# Mutational analysis of a minibinder against a Brevundimonas adhesin E-like protein

A tryptophan on a β-strand was the landmark of this binding site, which also included tyrosines, prolines and side chains of both charges. The target was a surface-adhesin protein E-like domain-containing protein from an unclassified Brevundimonas, and the starting design was a helical minibinder of 63 residues.

Target sequence: MKYALTAAAVLVMTATPALAEDWHAYSRTGTRAYLADVDSITAAGGSAVSIRSASVPLDLPNTDFSHGEEIYQFDCAAGKWRTAGAKDFAADGSEDGAYPEENASWEPVRPNTVPDYLKQIACDGSRSDNQTFPSIRAFVEAGRQ

Starting binder sequence: MFKSYDGEDLIIYLRMLLKKVQRRLKKYGKDKPDKPIKEVAKEFNLSDEEVDILYKLYKKSQQ

A model of the two together, with the target as the first chain:
């Protein structure tokens, strides 16, 4: 005989992510790190895809969350990119600028550029082999590594 | 194979990059274009000639 009264006290794991993010570092210069939110990849009309990218200054304290974000769109078949808006974030992590953009020109993806590396994530399924982050704040707090 | 731009296509491309420079000037100071131009040049693998054109476009935008 099986008891049908399974514990009513089963704790429901409360996950309250209004927006899931998964930031993967994809490029780094002497002054900035670049991360992509792979959970933001979505259709952008026609054969295009859209992805959030972050540009994070390296020469700041781990308590300064200043950074920029841009929406990139890729025509994966044509090897072209454009932007579809940008936001700036202040040291406390709050948004302090918004720059909407529609119908930008499509530009070729040039080799060994930030869009070239981002396209590999957005179009080709590339992912970071290293630690990933649930937020840009987490990336900064971890030491920008 | 990567295609060369003609002069009009290159100017359109570099004007798009100038917008990135201009957003960063809000953080670095409006009269301090050198750092954001160098940053964008690395991001987009610009040649020295392309950097010179980008700087000239910046100068024109200040008129």
């Amino acid at each position: 005989m099986k008891y049908a009264l399974t514990a009513a006290a089963v704790l429901v794991m409360t996950a309250t992510p209004a927006l899931a993010e998964d930031w993967h570092a994809y490029s780094r210069t002497g002054t900035r790190a670049y991360l992509a939110d792979v959970d933001s990849i979505t259709a952008a009309g026609g054969s295009a895809v859209s992805i959030r990218s972050a540009s994070v200054p390296l020469d700041l304290p781990n308590t300064d969350f200043s950074h920029g974000e841009e929406i990139y769109q890729f025509d994966c078949a044509a090897g072209k990119w454009r932007t579809a808006g940008a936001k700036d974030f202040a040291a406390d992590g709050s948004e302090d600028g918004a720059y909407p953009e529609e119908n930008a020109s499509w530009e070729p993806v040039r080799p060994n550029t930030v869009p070239d590396y981002l396209k590999q994530i957005a179009c080709d399924g590339s992912r970071s082999d290293n630690q990933t982050f649930p937020s840009i704040r987490a990336f900064v707090e971890a030491g920008r590594q | 194979m990567f295609k060369s731009y003609d002069g009009e296509d290159l100017i359109i491309y570099l004007r798009m990059l100038l917008k990135k420079v201009q957003r960063r000037l809000k953080k670095y100071g409006k009269d301090k274009p050198d750092k954001p131009i160098k940053e964008v040049a690395k991001e987009f693998n610009l040649s020295d000639e392309e950097v010179d054109i980008l700087y000239k476009l910046y100068k024109k935008s200040q008129q």

All structures were modelled, and every statement about binding is a prediction drawn from those models, not a measurement.

The binder's first helix ran from the target's Trp81 past its acidic Glu70, Asp88 and Asp96, while the second helix met the target's Arg32, Tyr34 and Val114. Each trial introduced one mutation into the parent, meaning the best binder up to that point.

## Trial 1: Leu46 to Tyr

Mutating Leu46 to Tyr was predicted to be strongly deleterious. This loop leucine had only grazed the target's Arg110, yet the variant could not be placed reliably on the target. So slight a contact did not explain the loss, and leucine was retained.

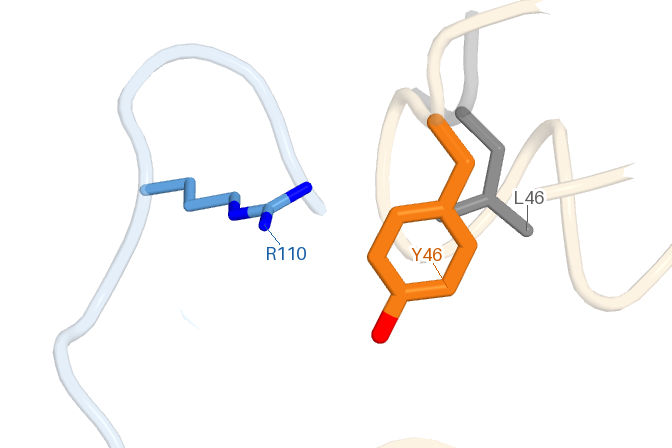
Leu46 to Tyr near the target's Arg110, with the old side chain in gray, the new one in orange and the target in blue. Dashes in these pictures mark polar contacts in a single prediction; a bond that most other predictions lack is treated as absent in the text.

## Trial 2: Arg24 to Lys

Arg24 to Lys was predicted to be neutral and was not adopted. In the first helix, the arginine had rested against the target's Arg32 despite their like charges. Lysine gave up that packing but kept a positive charge nearby, so any repulsion probably persisted.

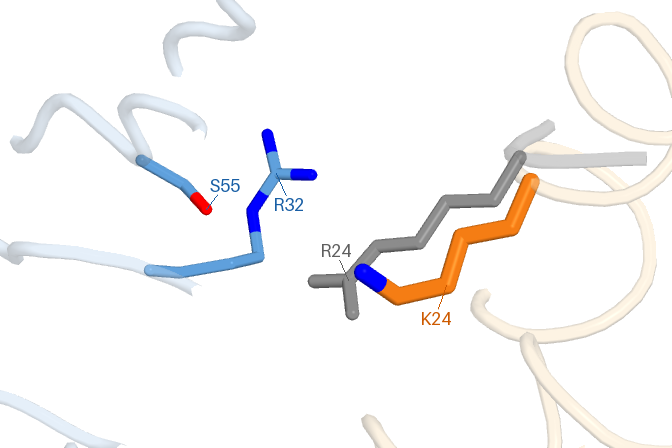
Arg24 to Lys, with the target's Arg32 and Ser55.

## Trial 3: Leu17 to Glu

With Leu17 changed to Glu, computed binding went down, and the parent was kept. The first-helix leucine had lightly touched the target's Trp81. The variant took a different pose, with its glutamate near the target's Glu70 and Asp88, suggesting a cost from charge repulsion or from losing a hydrophobic side chain.

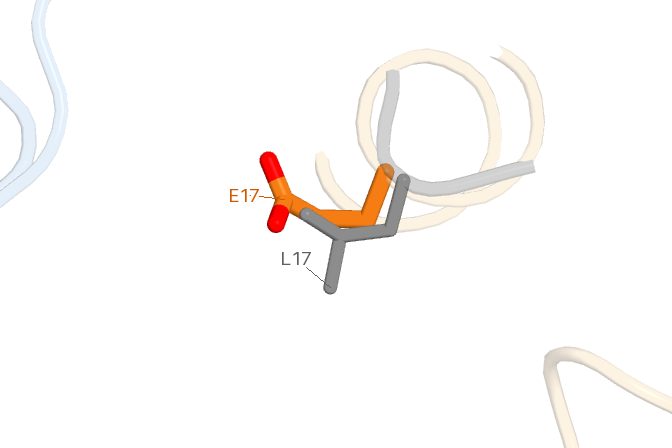
Leu17 to Glu, with the old binder superimposed on the new pose.

## Trial 4: Lys27 to Met

Lys27 to Met was predicted to be beneficial, and the variant became the parent. The lysine, late in the first helix, had packed against the target's Asp88, formed a salt bridge with Asp96 and hydrogen-bonded to the Phe89 backbone. Methionine instead lay against the target's Pro57 and Leu60, while the binder's Lys26 gained salt bridges to Asp88 and Asp96 and a hydrogen bond to the Asp96 backbone. The design thus appeared to add hydrophobic contact while a neighbour took over the acidic partners.

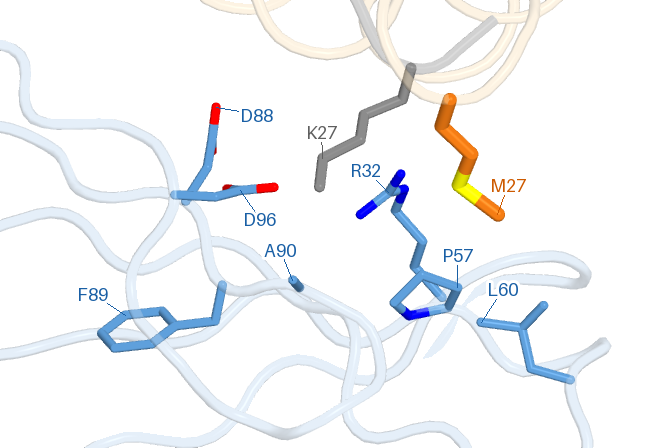
Lys27 to Met, with target residues including Pro57, Leu60, Asp88, Phe89 and Asp96.

## Trial 5: Glu43 to Trp

Replacing Glu43 with Trp was predicted to destabilize the complex greatly, so glutamate stayed. From the second helix it had packed against the target's Tyr34 and Val114, hydrogen-bonding to the former and pairing backbone to backbone with the latter. Tryptophan yielded no dependable pose, perhaps because its bulky ring could not reproduce this close polar fit.

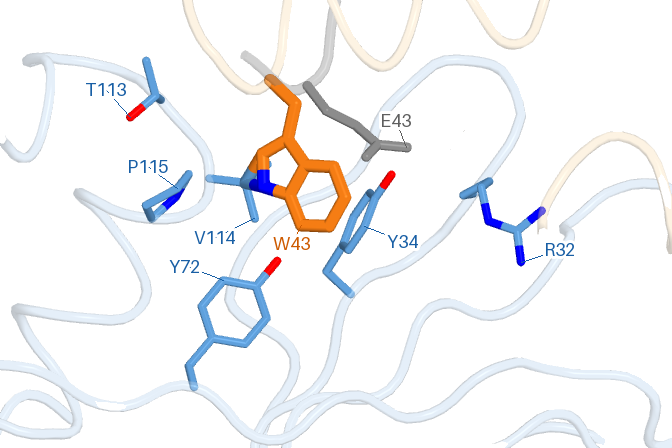
Glu43 to Trp, with target residues including Arg32, Tyr34, Tyr72 and Val114.

## Trial 6: Lys26 to Glu

Lys26 to Glu lowered computed binding and was discarded. The lysine's salt bridges to the target's Asp88 and Asp96 disappeared, as did its hydrogen bonds, leaving only a glancing contact with the target's Tyr99. The binder's Met27 also lost its packing against target Pro57. A negative charge was presumably ill suited to this acidic patch.

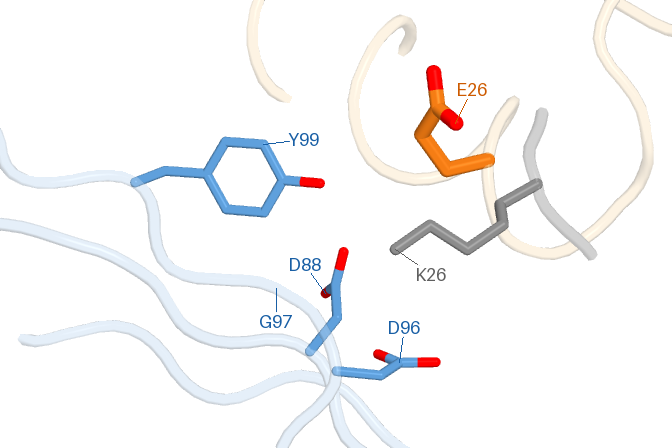
Lys26 to Glu, with the target's Asp88, Asp96, Gly97 and Tyr99.

## Trial 7: Tyr28 to Leu

When Tyr28 was mutated to Leu, computed binding fell sharply, and the parent stood. In that parent, this first-helix tyrosine only brushed the target's Arg32, but without it the binder's position became uncertain. The contacts alone did not account for so large an effect.

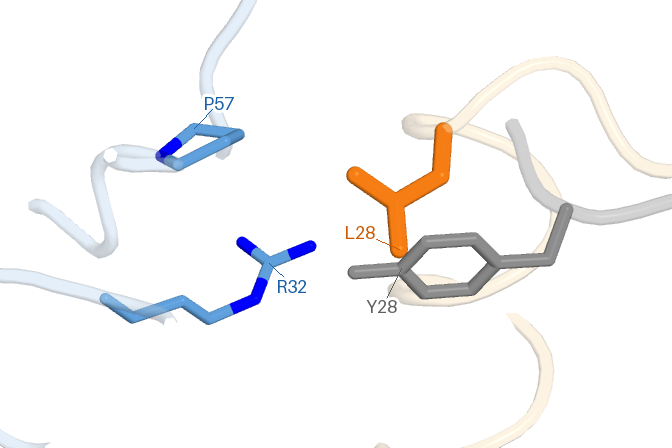
Tyr28 to Leu, with the variant laid onto the earlier design's pose beside the target's Arg32 and Pro57.

## Trial 8: Arg23 to Ala

Arg23 to Ala was predicted to be highly deleterious and was not kept. Reaching from the first helix, arginine had formed salt bridges with the target's Glu70 and Asp88 and packed against Ala86 and Tyr99. Alanine scarcely reached that surface. The binder's Lys20 also lost its hydrogen bond to target Tyr72, and Lys26 its bridge to Asp88, suggesting that the arginine supported a wider polar network.

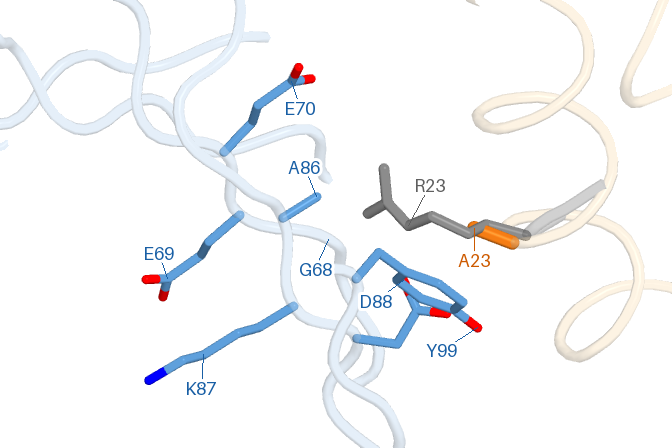
Arg23 to Ala, with target residues including Glu70, Ala86, Asp88 and Tyr99.

## Trial 9: Met16 to Leu

Met16 to Leu left computed binding about the same, and the parent was unchanged. The first-helix methionine had packed against the target's Trp81 and Glu107, whereas leucine only skimmed Glu107. Either that packing contributed little, or a regained hydrogen bond between binder Tyr28 and target Arg32 offset its loss.

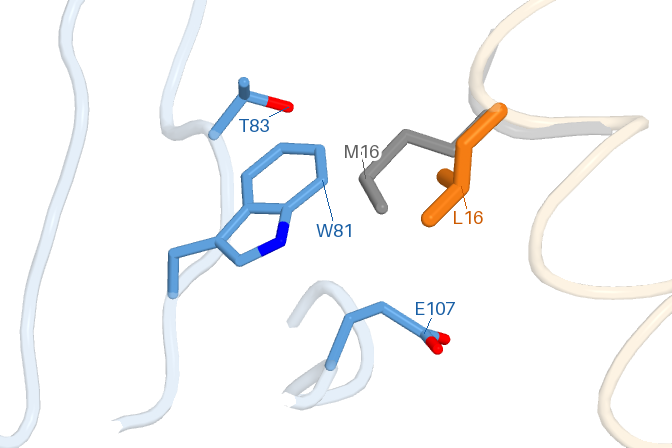
Met16 to Leu, with the target's Trp81, Thr83 and Glu107.

## Trial 10: Glu39 to Thr

Changing Glu39 to Thr was predicted to destabilize the complex severely, and the mutation was dropped. The second-helix glutamate had formed a salt bridge with the target's Arg32 and a hydrogen bond with Thr31. Threonine, shorter and uncharged, kept only packing against Arg32, and the binder's Arg24 and Lys26 lost contacts too. An acidic partner for Arg32 therefore seemed important.

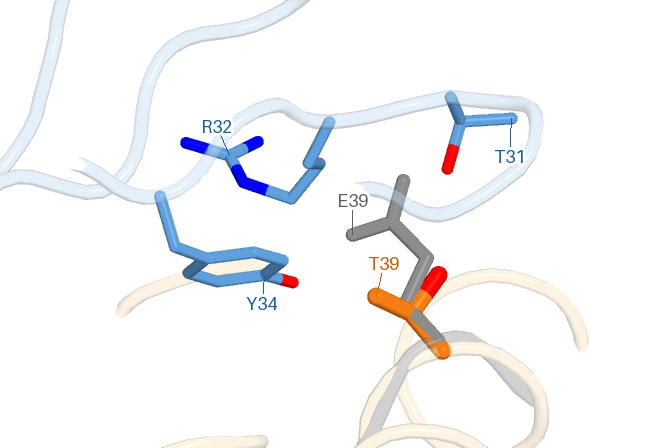
Glu39 to Thr, with the target's Thr31, Arg32 and Tyr34.

## Trial 11: Met16 to Lys

With Met16 changed to Lys, computed binding went up, and the mutation joined Met27 in the parent. Lysine gave up packing against the target's Trp81 but stayed against Glu107, adding a salt bridge to it and hydrogen bonds to the side chain and backbone of target Ser105. Binder Tyr28 also regained its hydrogen bond to target Arg32. Because that bond had accompanied the neutral leucine as well, the lysine's own polar contacts were the likelier source of the gain.

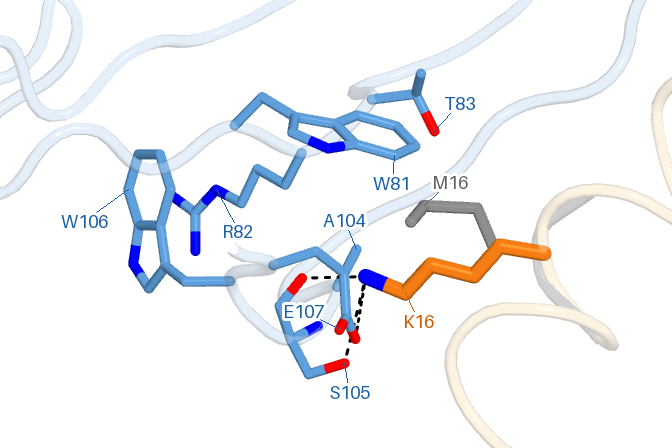
Met16 to Lys, with target residues including Trp81, Ser105 and Glu107.

## Trial 12: Tyr28 to Glu

Tyr28 to Glu brought a large drop in computed binding and was set aside. Although glutamate might have paired with the target's Arg32, it replaced the tyrosine's hydrogen bond with no lasting contact. The pose shifted, and binder Lys26 lost its bridges to target Asp88 and Asp96. Together with the leucine result, this suggested that tyrosine helped to position this end of the helix.

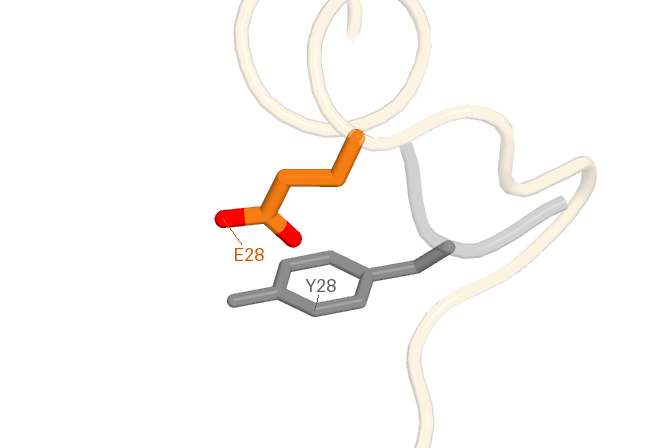
Tyr28 to Glu, with the old binder superimposed on the new pose.

## Trial 13: Phe44 to Tyr

The predicted effect of Phe44 to Tyr was neutral, and phenylalanine remained. At this second-helix position, both rings sat against the target's Trp81 and Pro115. The added hydroxyl hydrogen-bonded to target Tyr72, perhaps only repaying the cost of removing it from water.

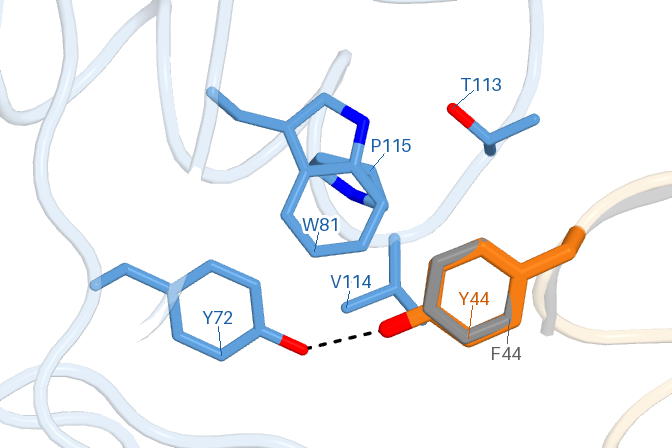
Phe44 to Tyr, with target residues including Tyr72, Trp81 and Pro115.

## Trial 14: Tyr13 to Phe

Tyr13 to Phe made little difference to computed binding and was not carried forward. Either ring packed from the first helix against the target's Trp81, Glu107 and Arg110, so the hydroxyl appeared dispensable.

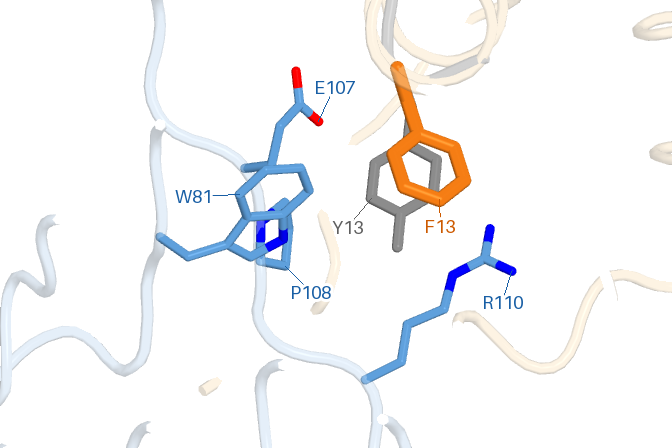
Tyr13 to Phe, with the target's Trp81, Glu107, Pro108 and Arg110.

## Trial 15: Glu49 to Asp

Shortening Glu49 to Asp was predicted to be neutral, leaving the parent in place. Neither side chain made a persistent contact with the target from this third-helix position, which probably explained the tolerance.

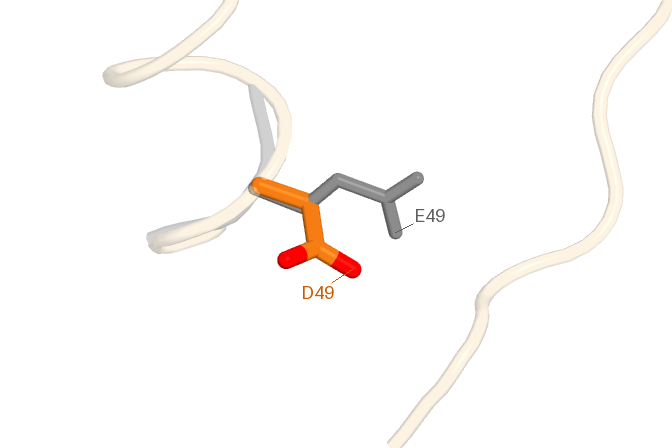
Glu49 to Asp, with no target residue near enough to be drawn.

## Trial 16: Glu43 to Arg

Glu43 to Arg was predicted to be strongly deleterious and was rejected. Whereas glutamate had fitted against the target's Tyr34 and Val114, arginine gave no trustworthy bound arrangement. Repulsion from target Arg32 may have contributed, but uncharged tryptophan had fared similarly, so excess bulk or loss of the carboxylate better explained both results.

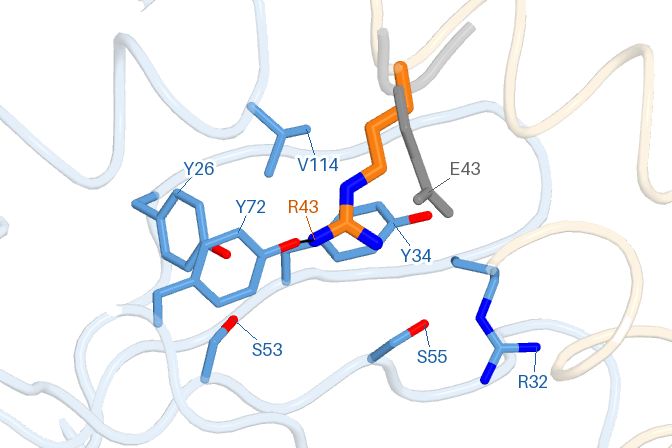
Glu43 to Arg, with target residues including Arg32, Tyr34, Tyr72 and Val114.

## The final design and the target's preferences

The best design combined Lys27 to Met with Met16 to Lys. Its interface was modelled with confidence, and its predicted binding was far better than that of the starting design.

Final binder sequence: MFKSYDGEDLIIYLRKLLKKVQRRLKMYGKDKPDKPIKEVAKEFNLSDEEVDILYKLYKKSQQ

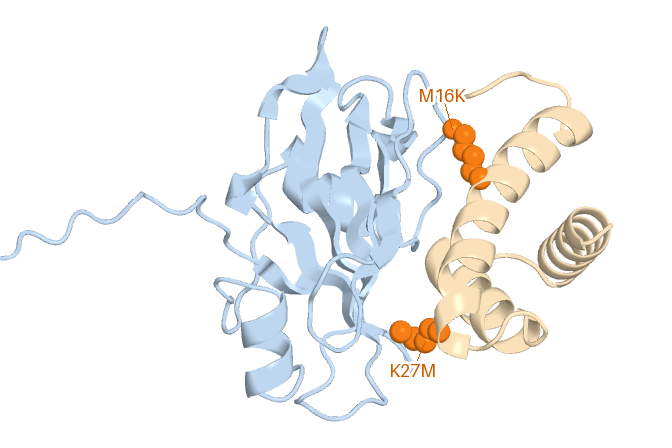
The final complex, with the target in pale blue, the binder in pale orange and the changed side chains, Lys16 and Met27, as orange spheres.

Along the binder's first helix, the predictions favored long, positive side chains facing the target's acids: Lys16 at Glu107, Arg23 at Glu70 and Asp88, and Lys26 at Asp88 and Asp96. Binder Lys20 also paired with Glu70, though it was never varied. Position 27 did better with methionine against target Pro57, and position 28 preferred tyrosine to either replacement. In the second helix, the predictions favored glutamate at position 39, facing target Arg32, and at position 43, facing target Tyr34 and Val114. Around the target's Trp81, either phenylalanine or tyrosine served at binder positions 13 and 44.

The predictions argued against glutamate at binder positions 17, 26 and 28, short uncharged side chains at 23 and 39, and larger residues at 43 and 46. They also urged caution with the binder's Leu17, Tyr28 and Leu46, where sparse contact with the target did not mean that a residue was free to change.